The target is the YjbR protein from Thermomonosporaceae.

Target sequence: MVSDRRVGYLEALERELDTRGLVARVVRTRSGPAFLRVVNPEAASLAEDVTCAPVPETADHYFWWSWGERMHRVDDVGGAALKLAHVLQPLGGAGAAPGGREHSAAS

Starting nanobody (VHH), numbered sequentially along the chain: QLQLVESGGGLVQAGGSMRLSCAASGSSDYYSNGWHRQAPGKQRELVAAIFFETTYYDDSVKGRFTISRDNTKNTVYLQMNSLKVEDTAVYYCARFYFSEMVKIYWGQGTQVTVSS

The two are predicted to dock like this:
């Protein structure tokens, strides 16, 4: 039941990303949480894995960056999708996220 | 209980190389492995992370540092090349576990000192 809800949030983000031209797939793991693999098809080396997990204090669910930083509330998939679009642009995106961090998939 | 055992720190001349290791009990492909550092008087900052095949690097280390993982040894490495005095810090390995709730595990830290 709880794992179904987490997959449901990832699937909602998947649908939103599709409308924005990013390729996303929910990846199910054998014994752990599912995650969403997101790739920019115009720059296939730019990819990100997004998880969905509750915070310990409130059990509210968030999307999380692959490096362990909280990304966005699950009830605002549009906001989450915009953050992913900015991170997955070539050269760190034209409107680079605060902090100026570069992101790329391992090859 | 998850335990993280760090090794590899020390003194090195600028321009030199060093490899840090973080061995852990227990194996899981659903966690993010990261290296953070904290210089005197500064806040701890994320340096690099690896989650499955996806890596992240801070702009200040990109092209010089490489994070990698050996799942057969349950060990994460940070290869640091072209070291600068500004890289001097205590380096901490961390694991973020995304099971039913987020859990963060930290190593004890290892000092890296880059002399000019």
């Amino acid at each position: 039941m709880v794992s179904d809800r987490r997959v449901g949030y990832l699937e909602a983000l998947e649908r939103e990303l599709d409308t924005r031209g990013l390729v996303a797939r929910v990846v199910r793991t054998r014994s752990g949480p599912a995650f969403l693999r997101v790739v920019n098809p115009e720059a296939a080396s730019l990819a990100e894995d997004v998880t969905c997990a509750p915070v310990p204090e409130t059990a509210d669910h968030y999307f999380w960056w692959s490096w362990g930083e909280r990304m966005h509330r699950v009830d605002d998939v549009g906001g989450a999708a915009l953050k992913l679009a900015h991170v997955l642009q070539p050269l760190g995106g034209a409107g680079a996220a605060p902090g100026g961090r570069e992101h790329s998939a391992a090859s | 209980q998850l335990q993280l055992v760090e090794s590899g720190g020390g003194l090195v001349q600028a321009g030199g190389s060093m490899r840090l290791s973080c061995a852990a009990s227990g194996s899981s492909d659903y966690y993010s492995n990261g290296w953070h550092r904290q210089a005197p008087g500064k806040q701890r900052e994320l340096v690099a992370a690896i989650f499955f095949e996806t890596t992240y690097y801070d702009d200040s280390v990109k092209g010089r540092f490489t994070i990698s993982r050996d799942n057969t040894k349950n060990t994460v490495y940070l290869q640091m090349n072209s070291l600068k005095v500004e890289d001097t810090a205590v380096y901490y390995c961390a694991r973020f576990y995304f099971s039913e709730m987020v859990k963060i595990y930290w190593g004890q830290g290892t000092q890296v000192t880059v002399s000019s």

All structures and binding outcomes described here are computed predictions, and none comes from an experiment.

The first mutant carries F51L and F52I in the binder's CDR2. F51 lies against target F35, D49, T51 and S66, while F52 also rests on F35. Predicted binding is greatly reduced, so the starting design remains the template. The mutant has no reliable placement on the target, which suggests that at least one of the rings supplies something a branched aliphatic side chain cannot.

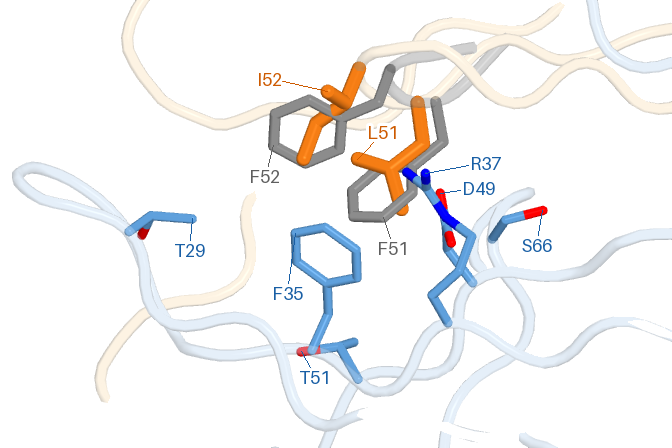
F51L and F52I near target F35, D49, T51 and S66, with old side chains gray, new ones orange and target residues blue. Here and below, any dashes link polar atoms that lie close in one sampled model; a bond that most other predictions lack is treated as absent in the text.

In CDR3, F96Q replaces a ring that leans on target G68. The modelled interface improves, and this mutant becomes the template. Q96 keeps the contact and adds a hydrogen bond to the G68 backbone. Glycine leaves its main chain accessible, so an amide probably suits this spot better than a phenyl ring.

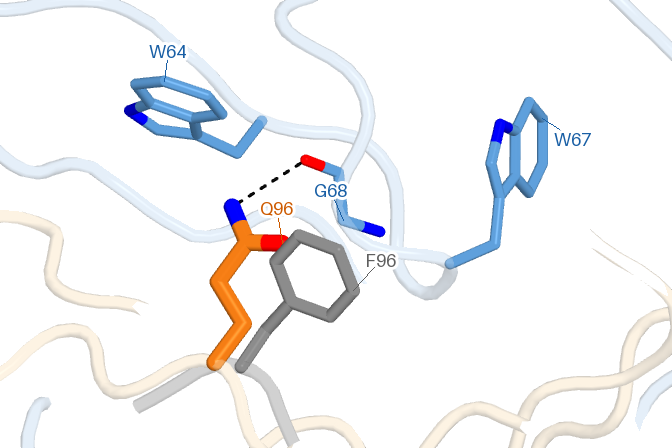
F96Q beside target W64, W67 and G68.

F51G removes the side chain that covers target F35, D49, T51 and S66. The mutant is inferior by the score and is set aside. G51 only grazes S66, and the binder shifts, reaching target R37 and E48 while its Y30 leaves target S31 and G32. The ring seems to help seat the whole nanobody.

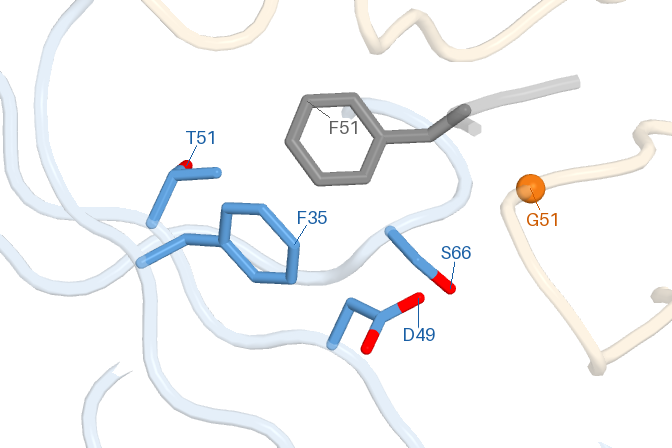
F51G facing target F35, D49, T51 and S66.

F98T and S99D come together in CDR3. Both old residues hydrogen-bond through their backbones to target R6, and F98 also contacts target T51, A53 and W64. Predicted binding is improved, and both mutations join the template. The bonds to R6 survive, T98 sits against target P33 and T51, and binder M101 moves from target P56 to A53 and W64. A smaller residue at 98 may make room for the methionine, though this pair does not separate the two mutations' effects.

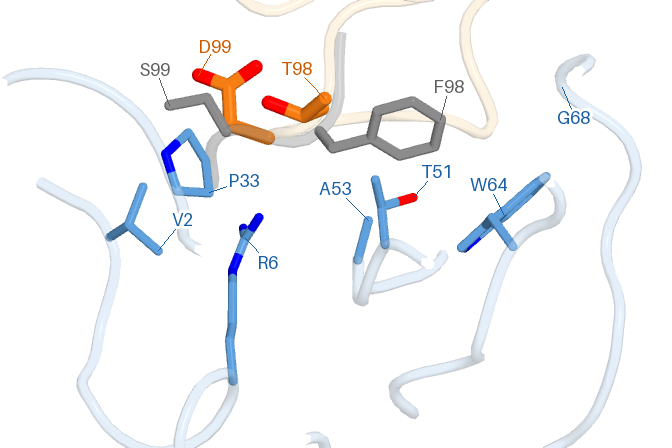
F98T and S99D among target R6, P33, T51, A53 and W64.

F51T puts a small, polar side chain in place of the ring spanning target F35, D49, T51 and S66. The modelled interface deteriorates sharply, and the template keeps F51. No dependable binding mode emerges. As with glycine, the likely trouble is too little surface to cover this patch.

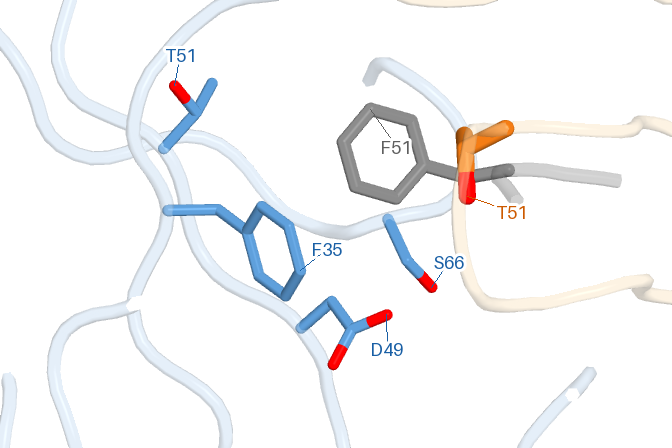
F51T with target F35, D49, T51 and S66.

The next mutant combines F52R, at a contact with target F35, and M101G, where the methionine touches target A53, W64 and G68. It is far inferior by the score and is dropped. The model cannot place it with confidence, so lost hydrophobic packing at either site is only a plausible explanation.

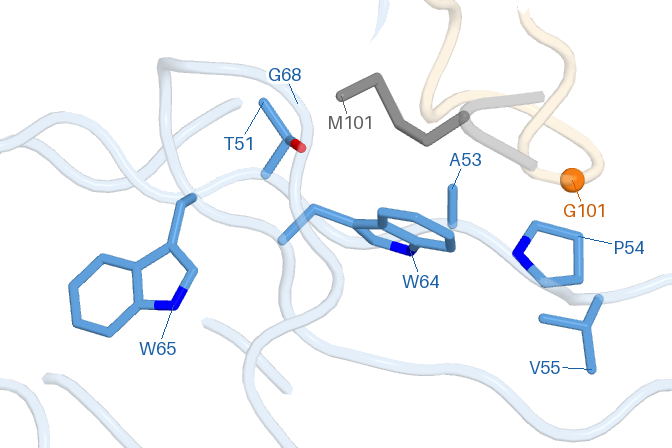
M101G laid onto the template's pose, near target A53, W64 and G68.

F52M and Y56A exchange two CDR2 aromatics, the first touching target F35 and the second target W67 and R101. Predicted binding is reduced, leaving the template as it is. M52 still reaches F35 and A56 still meets W67, but the R101 contact is gone. The replacements presumably pack less fully than the rings, and either could be responsible.

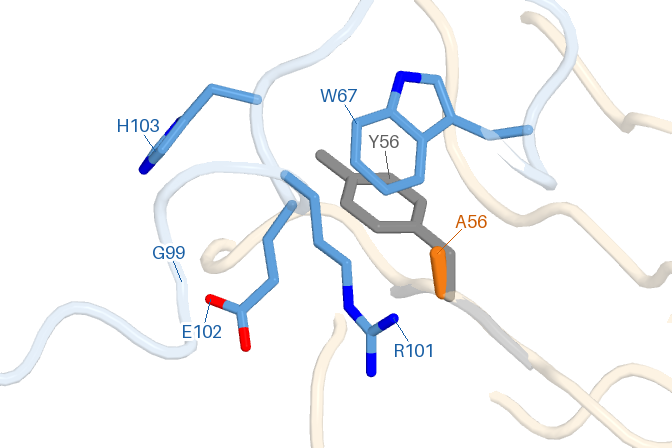
Y56A beside target W67 and R101.

On its own, M101G strips away the binder side chain lying on target A53, W64 and G68. The modelled interface deteriorates badly, so methionine stays. G101 merely brushes target R6 and P54, while binder Y56 loses target R101 and binder T98 loses target P33. Methionine appears to anchor CDR3, and glycine's flexibility may add to the cost of removing it.

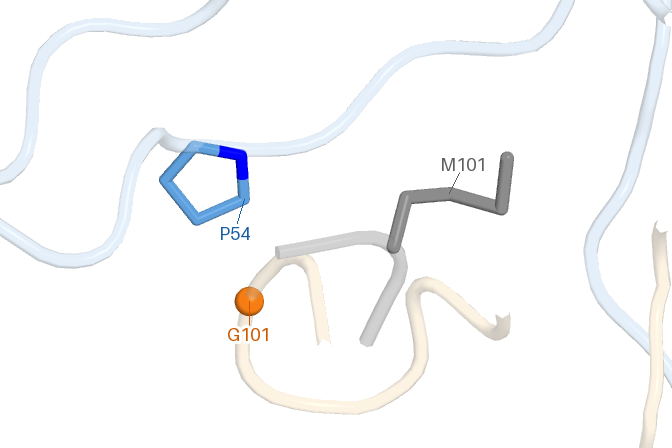
M101G near target P54, with the old binder laid onto the new pose.

Y30W in CDR1 is paired with E53A in CDR2. Y30 lies along the target loop at T29, S31 and G32, and E53 touches target A106. Predicted binding falls steeply, and neither mutation is kept. With no trustworthy pose, there are no contacts to show whether the bulkier ring or the missing carboxylate is to blame.

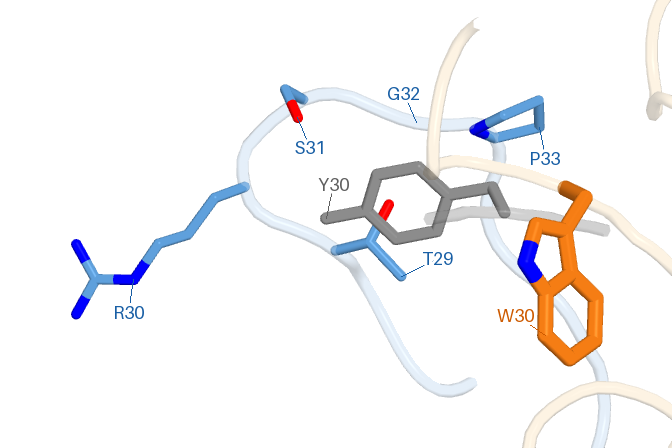
Y30W laid onto the template's pose, beside target T29, S31 and G32.

D99N neutralizes a binder residue whose backbone hydrogen-bonds to target R6. By the score, the mutant is far inferior, and D99 is retained. The bond persists, but nearby contacts rearrange: binder T98 trades target P33 for A53, and binder M101 trades target A53 for P56. The negative charge may be useful near R6, although no salt bridge is seen.

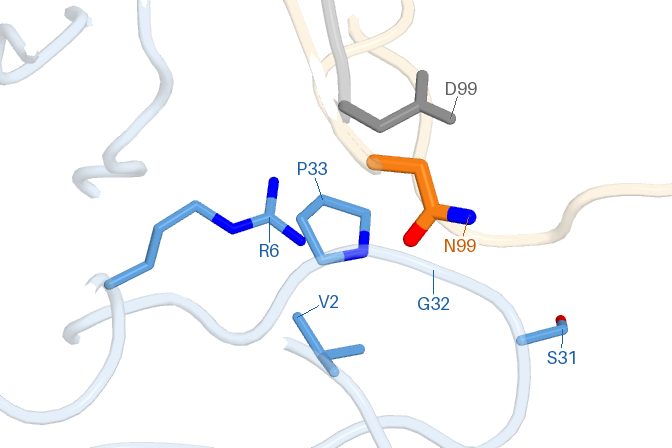
D99N with target R6, S31, G32 and P33.

Y30T and S32T both alter CDR1, where Y30 contacts target T29, S31 and G32, and S32 hydrogen-bonds to the backbone of target S66. This mutant is superior by the score and takes over as the template. T32 preserves the hydrogen bond, whereas T30 only skims the target loop, so the tyrosine's packing looks dispensable. The contacts do not explain the gain, though the branched threonines might steady CDR1.

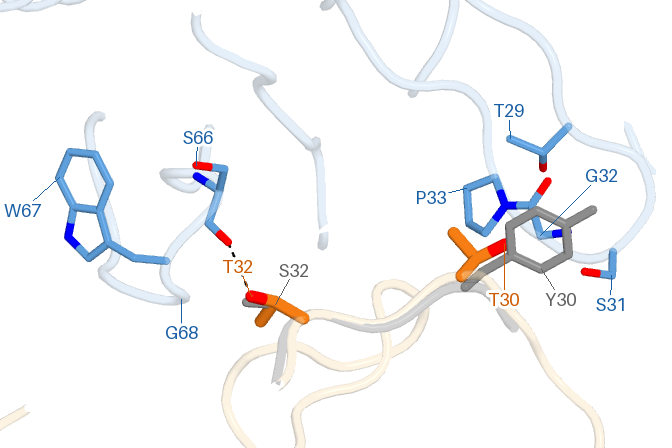
Y30T and S32T near target T29, S31, G32 and S66.

S28L and D29Q change neighbouring binder residues that make only glancing contact with target S31. The modelled interface deteriorates severely, and the template stands. No convincing complex forms, which such light contacts hardly account for. An effect on the shape or charge of CDR1 is one possibility.

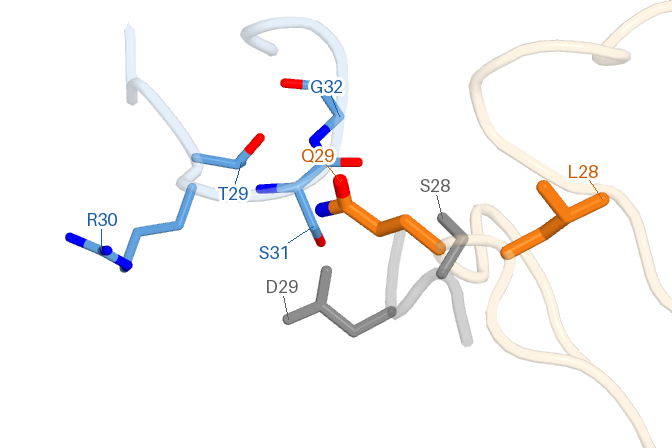
S28L and D29Q laid onto the template's pose, by target T29, R30, S31 and G32.

D99N is now made in the template bearing the CDR1 threonines, where D99 rests on target P33. Predicted binding is much reduced, and the mutation is discarded. N99 scarcely reaches target G32 and P33, and the binder shifts, separating its F52 from target T29, its M101 from target W64 and its V102 from target P56. In both backgrounds, aspartate seems to help hold CDR3 in position.

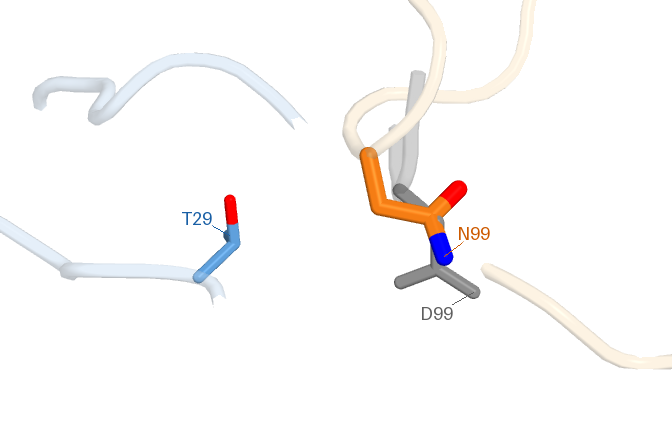
D99N with target T29, the old binder laid onto the new pose.

In CDR2, T54H replaces a threonine that hydrogen-bonds to target D49. The result is inferior by the score, so T54 remains. Histidine lies against target A47, E48 and D49 without making that bond, and binder K62 gains a contact with target E102. The added packing apparently fails to repay the loss of a well-placed polar partner for the carboxylate.

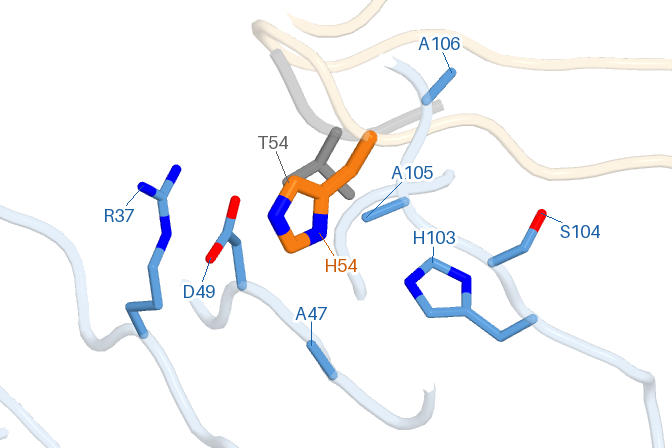
T54H near target R37, A47 and D49.

Q96I and D99S are tested together. Q96 touches target G68 and bonds to its backbone, while D99 contacts target P33. The modelled interface deteriorates, and neither mutation goes forward. I96 still touches G68 but loses the hydrogen bond; S99 keeps P33 and takes over the backbone bond to target R6 from binder T98. Losing either the amide or the charge could explain this, in line with the earlier single mutants.

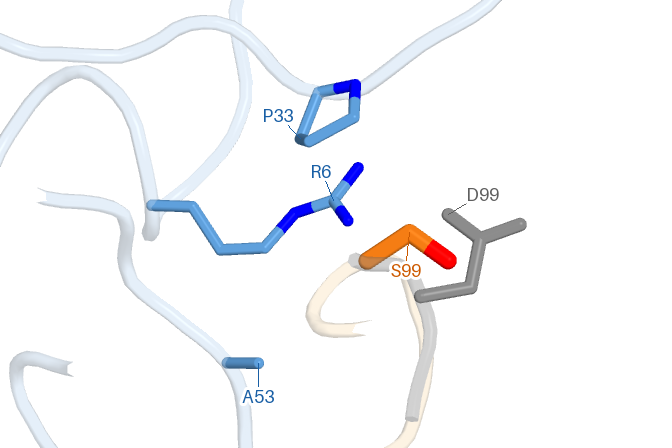
D99S beside target R6, P33 and A53.

Y56W and M101R alter the binder's tyrosine on target W67 and its methionine on target A53, W64 and G68. Predicted binding is strongly reduced, and the template is unchanged. The mutant cannot be docked with any certainty. A charged arginine may be a poor match for that largely nonpolar patch, or the larger ring may crowd W67.

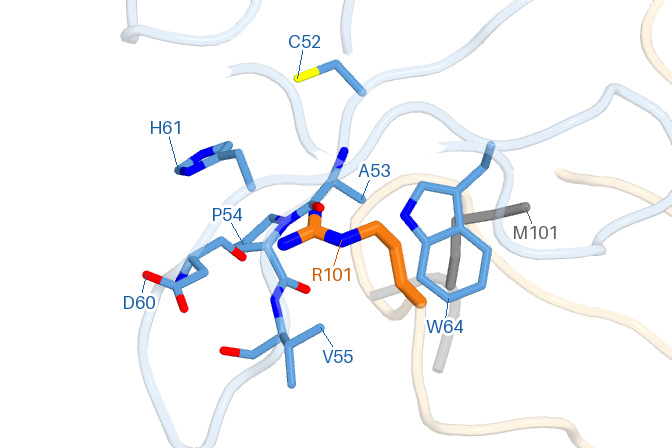
M101R laid onto the template's pose, near target A53, P54, V55 and W64.

The best design of the series therefore carries Y30T, S32T, F96Q, F98T and S99D. It is far superior to the start by the score, and its interface is predicted with confidence.

Its sequence: QLQLVESGGGLVQAGGSMRLSCAASGSSDTYTNGWHRQAPGKQRELVAAIFFETTYYDDSVKGRFTISRDNTKNTVYLQMNSLKVEDTAVYYCARQYTDEMVKIYWGQGTQVTVSS

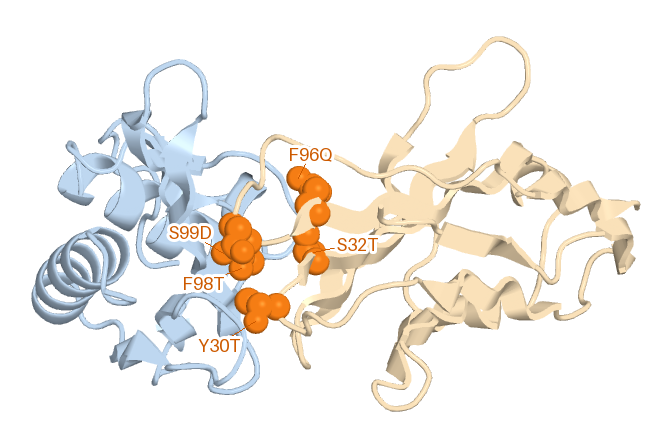
The whole final complex, with the target pale blue, the binder pale orange and side chains that differ from the start as orange spheres.

Against this target, the predictions favor an aromatic CDR2 surface edged by polar contacts. Binder F51 covers target F35, D49, T51 and S66, and small replacements fare poorly. F52 on target T29 and F35, and Y56 on target W67, also look worth keeping, although both are changed only in pairs. Binder L46 and A49, never varied, complete the packing around W67. Nearby, the hydrogen-bonding T54 is preferred to histidine opposite target D49, and E53 forms a salt bridge with target R37.

Where the target exposes backbone, the favored partners are polar: binder Q96 for target G68, and a small hydroxyl residue at binder position 32 for target S66. CDR3 does best with methionine at 101 against target A53 and W64, and aspartate at 99 beside target P33, flanked by a compact T98 and by V102 on target V55, P56 and W64. Rings are not needed at binder positions 30, 96 or 98. The predictions argue against shrinking F51, removing the M101 side chain or neutralizing D99, and they caution against changing S28 and D29 together, however lightly these binder residues touch the target.